# Shaping a minibinder for a Bet v I/Major latex protein domain

How does a small protein grip a surface where charged side chains lie beside oily ones? Covering a nonpolar group is usually favorable, but covering a charge strips away water that something must replace. This site, on a Bet v I/Major latex protein domain-containing protein from Lamiales, presents both.

Target sequence: MGITKLSQEIKVQISPKRFFKAMVTESETNLPKVIPKAIKSVEILHGDGGSGTIRKTTFADGSAATYKIHALETENYECKFSMIEGSTLGDKLESIHFDQKIVDTKDGGCIVKLETEYHTKGDIQLSDDEIKVAKEQNIGYYSLAEETLLANPSICA

Starting binder, 84 residues: SLREVTLETLRELLKDDPDMLEFLESQVERFARRHPEEAEEDPEEDASDDKIRFLIRRMLAFQLSKERLDKIVEEILKQYKAQQ

Folding the sequences together gives this model.
């Protein structure tokens, strides 16, 4: 069982409260509005949105992923969650684990401090090139949300 | 260039899905803004197919099903090698 860790800071020109609401709170309603080109729908399979929640995200290409929420600290803008099923895991990955913390930059924006763990099958290790792809995927996800929120001031206001 | 072949191939593959085309074109553009020198550089002439596949995947860094992404990557690789 291999674990590859990735640490990123992603600067976002949206307030921490608004960005946390857009990305985490009531995700079945908000995520398709905030990232409409990438997320077709979000369905809560179990739970109330907090710790223990199981949700299914359907992506624009019709593929889906299942996520489990492990911890939700709304006052600290922190959410710990995992992708536990999905075709994006492929044949190398068992799961992907995220620790997402949104930190106020005090200038109207925030920084997403993202810790990602890729849990591989057997003794497989991700290459440096695969880590670069994963990094770009994470940046793109938050950048898409930022773009929508900047263009549409009323969304998740 | 690999970026130009990527864009041309996307336009052909996704001509019937303009929203997905616009999205993937924007991902290539965002990659170029983040990595301007890498976006203008082609792989070395002796680069393996796997290395070229990887560079394509990095430009398209988007959450697609692995199967669909692999098909797109293979078509772009094929077109790039046909043009050198």
């Amino acid at each position: 069982m291999g674990i590859t860790k990735l640490s990123q800071e992603i600067k976002v020109q949206i307030s921490p409260k608004r960005f946390f609401k857009a990305m985490v709170t009531e995700s079945e309603t908000n995520l398709p509005k905030v990232i409409p080109k990438a997320i077709k729908s979000v369905e809560i399979l179990h739970g109330d949105g907090g710790s223990g929640t199981i949700r299914k995200t359907t992506f624009a290409d019709g593929s889906a992923a299942t996520y489990k929420i492990h911890a939700l600290e709304t006052e600290n803008y922190e959410c710990k969650f995992s992708m536990i099923e999905g075709s994006t895991l492929g044949d190398k990955l068992e799961s992907i684990h995220f620790d997402q913390k949104i930190v106020d930059t005090k200038d109207g924006g925030c920084i997403v401090k993202l810790e990602t763990e890729y849990h591989t099958k057997g003794d497989i290790q991700l290459s440096d090139d695969e880590i670069k792809v994963a990094k770009e995927q994470n940046i793109g996800y938050y950048s898409l949300a930022e773009e929508t929120l900047l263009a549409n001031p009323s969304i998740c206001a | 260039s690999l970026r130009e072949v990527t864009l041309e191939t996307l336009r052909e593959l996704l001509k019937d899905d303009p929203d997905m085309l616009e999205f993937l074109e924007s991902q290539v553009e965002r990659f170029a803004r983040r990595h301007p020198e890498e976006a203008e550089e082609d792989p070395e002439e002796d680069a393996s197919d796997d290395k070229i596949r990887f560079l394509i995947r990095r430009m398209l860094a988007f959450q697609l099903s692995k199967e669909r992404l692999d098909k797109i990557v293979e078509e772009i690789l094929k077109q790039y090698k046909a043009q050198q």

Every structure and outcome here is a computed prediction, with no binding measured. Mutations are always in the binder, and each variant is compared with the baseline, the best design so far.

## 1. A61S

Binder Ala61, in a loop, rests against target Glu136 and Gln137. What does adding a hydroxyl do?

It is expected to hurt. The binder cannot be placed with confidence, so no contacts explain why.

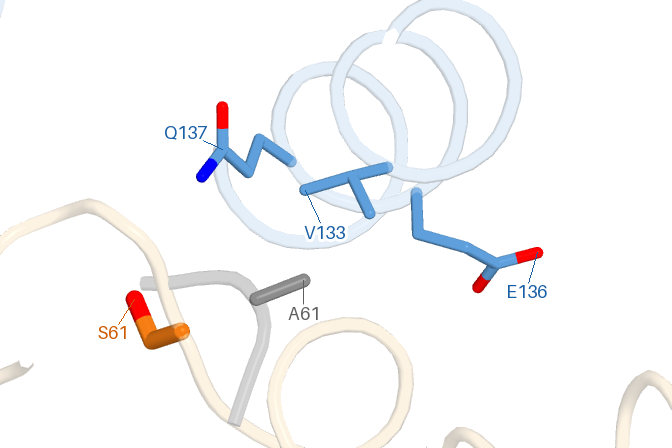
A61S, with the old side chain gray, the new one orange, and target Val133, Glu136 and Gln137 blue. Here and below, any dashes link polar atoms that lie close in one sampled model; the text follows the consensus of the predictions, so the two can differ.

## 2. S65F

In the same loop, Ser65 makes a backbone hydrogen bond to target Asp61. How does phenylalanine fare?

The mutation is predicted to be deleterious. No reliable pose emerges; perhaps the ring crowds the loop.

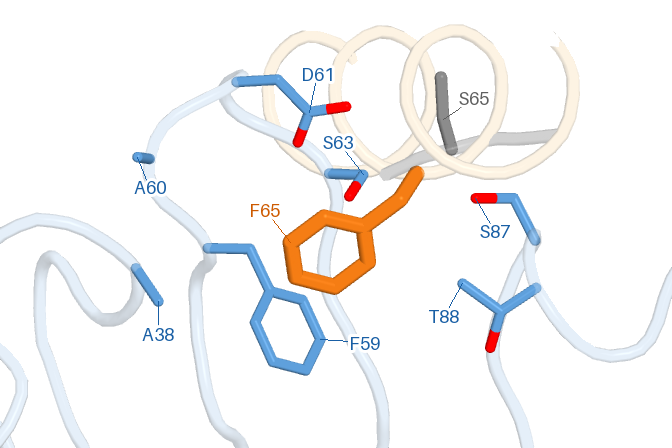
S65F laid onto the earlier pose, near target Phe59, Asp61 and Ser63.

## 3. F54N

Phe54, on binder helix 4, lies against target Asp129 and Val133. What if a small amide replaces the ring?

This is expected to help greatly, and becomes the baseline. Asn54 keeps both neighbors, while binder Ala61 loses target Gln137. A polar group probably suits the charged aspartate better.

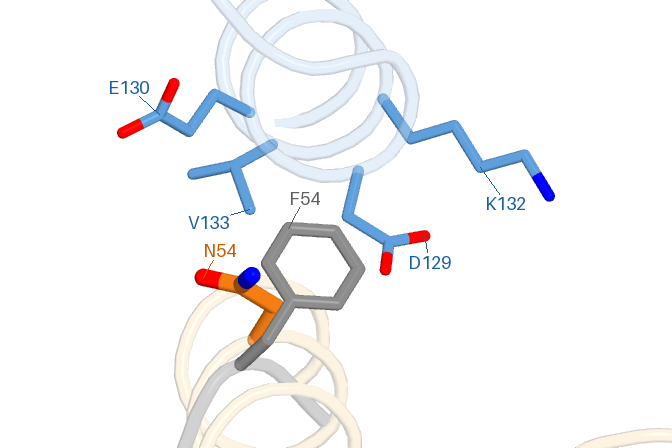
F54N beside target Asp129, Glu130, Lys132 and Val133.

## 4. R34F and R57K

Arg34, on binder helix 2, forms a salt bridge with target Glu136 and touches Ile139; Arg57, on helix 4, meets target Val133. What do phenylalanine and lysine bring?

Together they are predicted to be harmful. Both nonpolar contacts survive, but Phe34 cannot pair with Glu136, which takes binder Arg30 and Arg58 instead. Arg30 leaves target Glu147, and binder Lys66 leaves target Gly90. This reshuffling may be the cost, though neither mutation is tested alone.

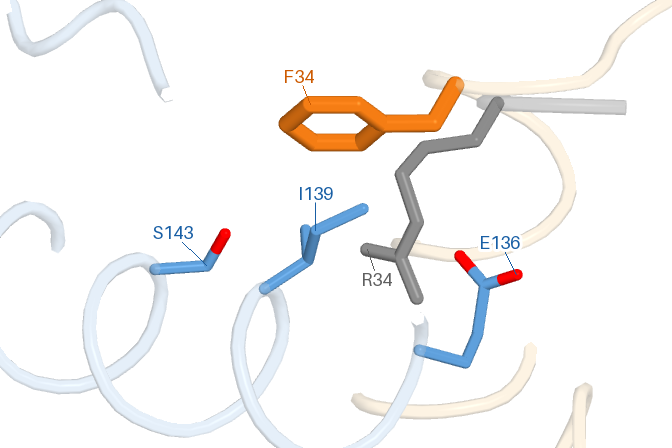
R34F with target Glu136, Ile139 and Ser143.

## 5. R30N

Arg30, on binder helix 2, pairs with target Glu147 and hydrogen-bonds to the backbone of Ser143. What happens with asparagine?

The change is predicted to be neutral, and the baseline stays. Asn30 has no stable contact, but a new salt bridge from binder Arg58 to target Glu136 may compensate.

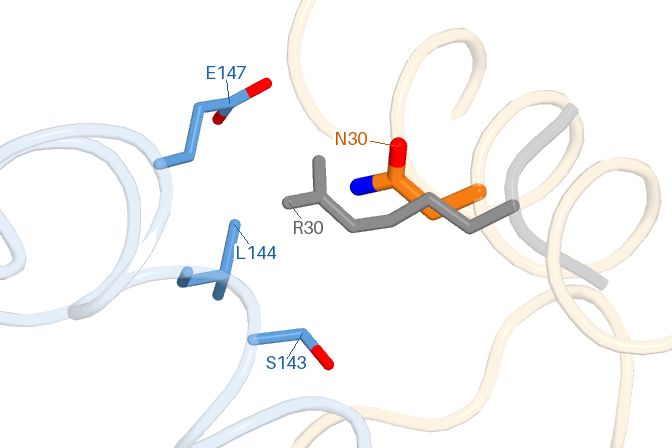
R30N with target Ser143, Leu144 and Glu147.

## 6. Q27M

Gln27, also on helix 2, grazes target Leu144. Does methionine make a difference?

It is predicted to be harmless but no improvement, and is not kept. Met27 settles against Leu144 and binder Ala61 regains target Gln137, apparently to little effect.

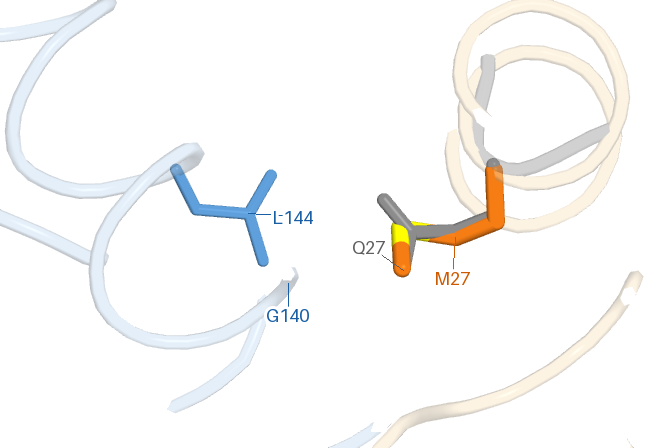
Q27M near target Gly140 and Leu144.

## 7. R57K and Q63G

Binder Arg57 touches target Val133, while Gln63 in the binder's loop brushes target Phe59 and Thr88. What follows from shortening both?

The pair is predicted to be beneficial, and both mutations enter the baseline. Lys57 keeps Val133, Gly63 skims target Ala38, and binder Phe62 gains target Tyr141 and Leu144. Glycine's flexibility may let the neighboring ring settle, but the credit cannot be divided.

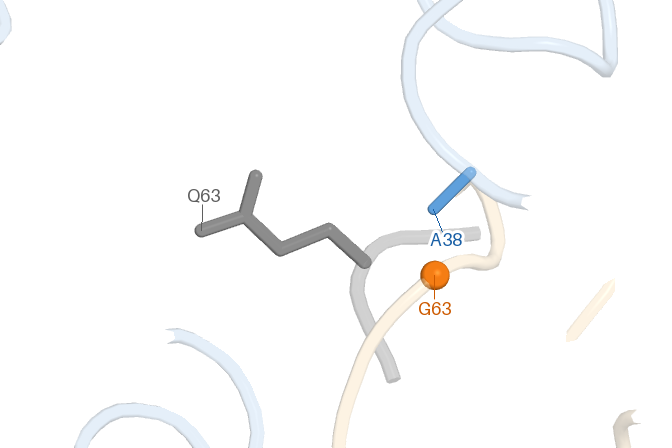
Q63G near target Ala38, with the old binder laid onto the new pose.

## 8. F62H

The binder loop's Phe62 now nestles among target Ala38, Gly140, Tyr141 and Leu144. How does histidine compare?

This variant is expected to be a much weaker binder. His62 retains only Tyr141, binder Glu22 loses its salt bridge to target Lys37, and binder Arg30 leaves Leu144. The smaller, polar ring probably fills this largely nonpolar patch poorly.

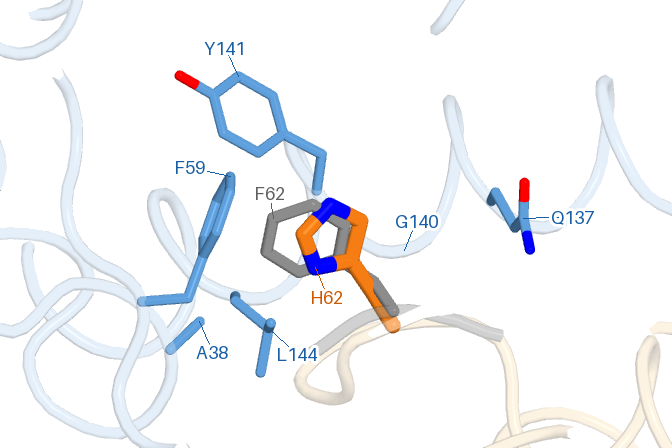
F62H among target Ala38, Gly140, Tyr141 and Leu144.

## 9. R30E

Binder Arg30 leans on target Leu144 and pairs with Glu147. What if its charge is reversed?

That is expected to hurt badly. Glu30 finds no lasting partner, although binder His35 gains packing against target Glu136. Since asparagine is tolerated on an earlier baseline, repulsion from Glu147 seems a likelier cause than the lost bridge alone.

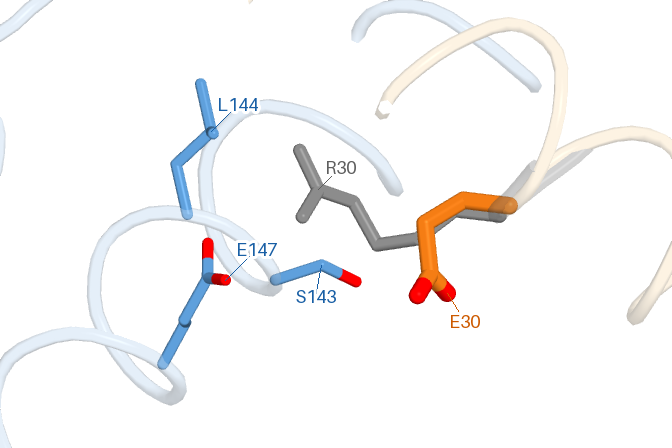
R30E beside target Ser143, Leu144 and Glu147.

## 10. R30Y

And what if tyrosine takes Arg30's place against target Leu144 and Glu147?

It is predicted to be harmful. Tyr30 touches both and hydrogen-bonds to Glu147, so contacts alone do not explain why it fares worse than asparagine. The rigid ring may fit awkwardly.

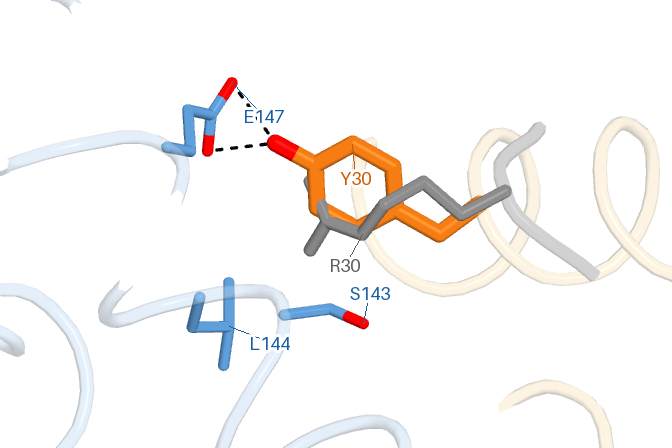
R30Y near target Ser143, Leu144 and Glu147.

## 11. F62R

Return to binder Phe62, amid target Ala38, Gly140, Tyr141 and Leu144. How does a long, charged arginine do?

It is predicted to be strongly deleterious, leaving the binder's position uncertain. As with histidine, a polar group probably mismatches this patch.

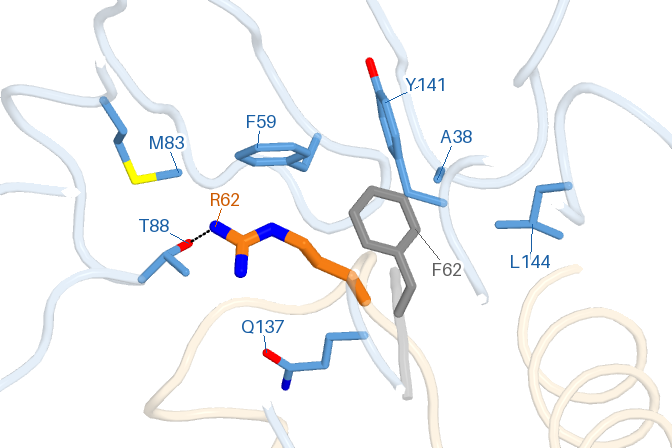
F62R among target Ala38, Phe59, Tyr141 and Leu144.

## 12. R58K and L64Y

Arg58, on binder helix 4, lies across target Lys132, Val133 and Glu136; the loop's Leu64 just reaches target Asp61. What comes of lysine and tyrosine here?

The combination is expected to hurt severely. There is no dependable pose to inspect, and either mutation could be responsible.

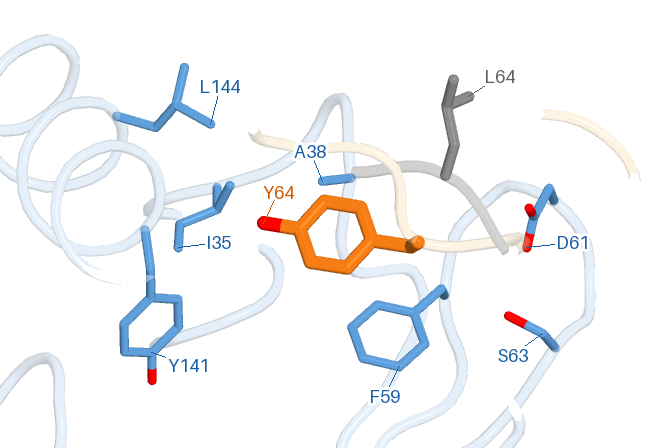
L64Y laid onto the earlier pose, near target Ala38, Phe59, Asp61 and Tyr141.

## 13. K51A and L64Y

Lys51, on binder helix 4, forms a salt bridge with target Asp129, and binder Leu64 grazes target Asp61. What if they become alanine and tyrosine?

The result is expected to be a far weaker binder. Ala51 scarcely reaches Asp129, while Tyr64 presses against Asp61. The lost bridge may matter, but tyrosine, shared with the previous variant, is also suspect.

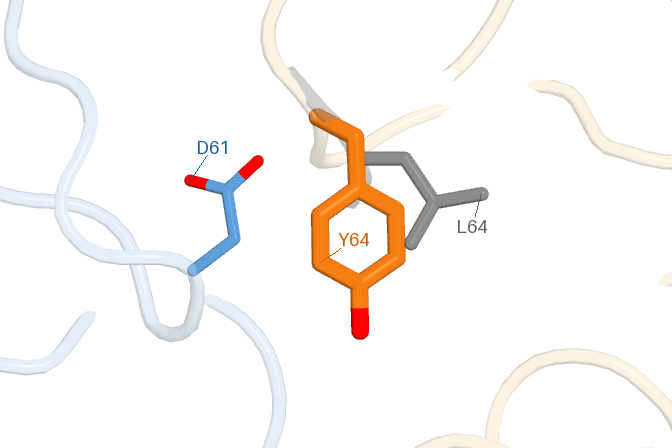
L64Y beside target Asp61.

## 14. A61K and G63L

In the binder's loop, Ala61 contacts target Glu136 and Gly63 brushes target Ala38. What does enlarging both do?

It is predicted to be very harmful, and no trustworthy pose results. Crowding around binder Phe62 is plausible, though the two effects cannot be separated.

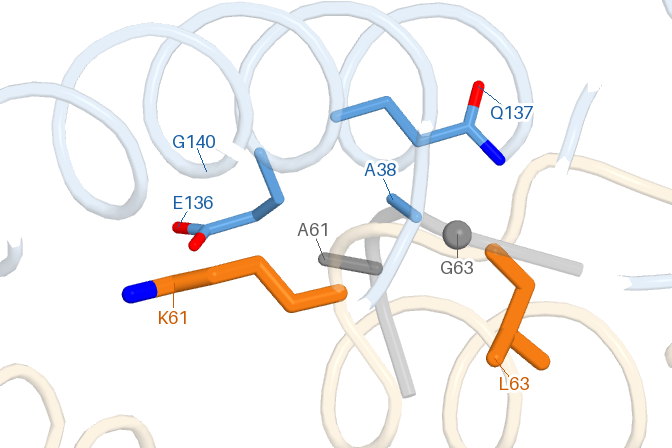
A61K and G63L with target Ala38, Glu136, Gln137 and Gly140.

## 15. S26E

Ser26, on binder helix 2, has no persistent target contact. Does glutamate change anything?

It is predicted to be helpful, and is kept. Glu26 also lacks a steady partner, but binder His35 gains packing and Arg58 a salt bridge with target Glu136, while binder Phe62 trades target Leu144 for Gln137. The effect seems indirect, perhaps through longer-range attraction to target Lys37.

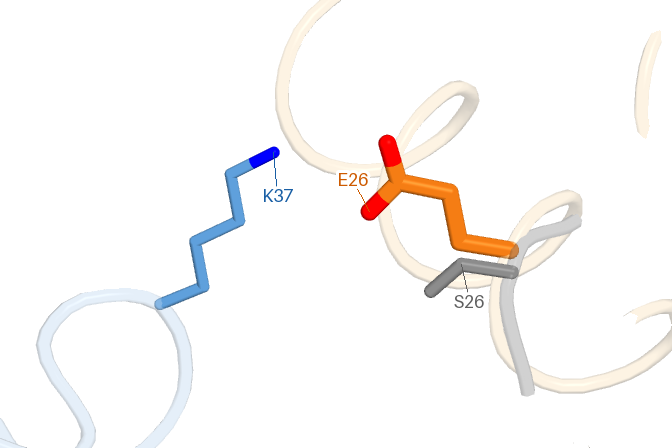
S26E with target Lys37.

## What this target wants

The best design carries S26E, F54N, R57K and Q63G. Its interface is confidently modelled, and it is expected to be a much stronger binder than the start.

Final sequence: SLREVTLETLRELLKDDPDMLEFLEEQVERFARRHPEEAEEDPEEDASDDKIRNLIKRMLAFGLSKERLDKIVEEILKQYKAQQ

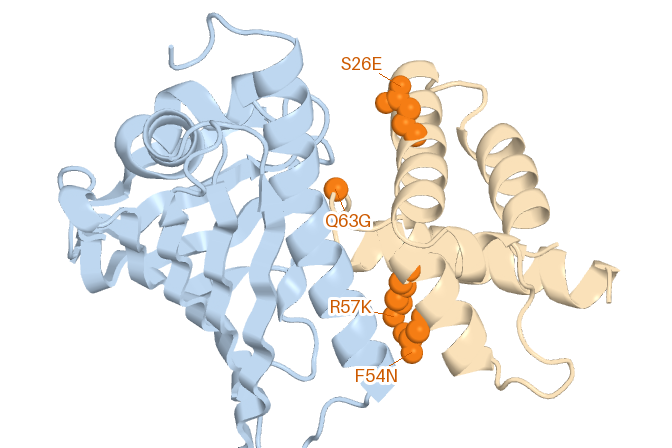
The final complex, with the target pale blue, the binder pale orange and the changed side chains as orange spheres.

The predictions favor a nonpolar aromatic ring at binder position 62, against target Ala38, Gly140 and Tyr141. Around it they favor small residues: Ala61, Ser65 and Gly63, the last supported only alongside Lys57.

Along the target's acidic helix, the favored design pairs binder Lys51 with Asp129, Arg34 and Arg58 with Glu136, and Arg30 with Glu147, although that last bridge appears dispensable. Asparagine is strongly preferred to phenylalanine at binder position 54, and glutamate is preferred to serine at 26.

The predictions disfavor histidine or arginine at 62, glutamate or tyrosine at 30, serine at 61 and phenylalanine at 65. On the evidence of paired mutations only, they also caution against tyrosine at 64, enlarging 61 and 63, and replacing Arg34, Lys51 or Arg58.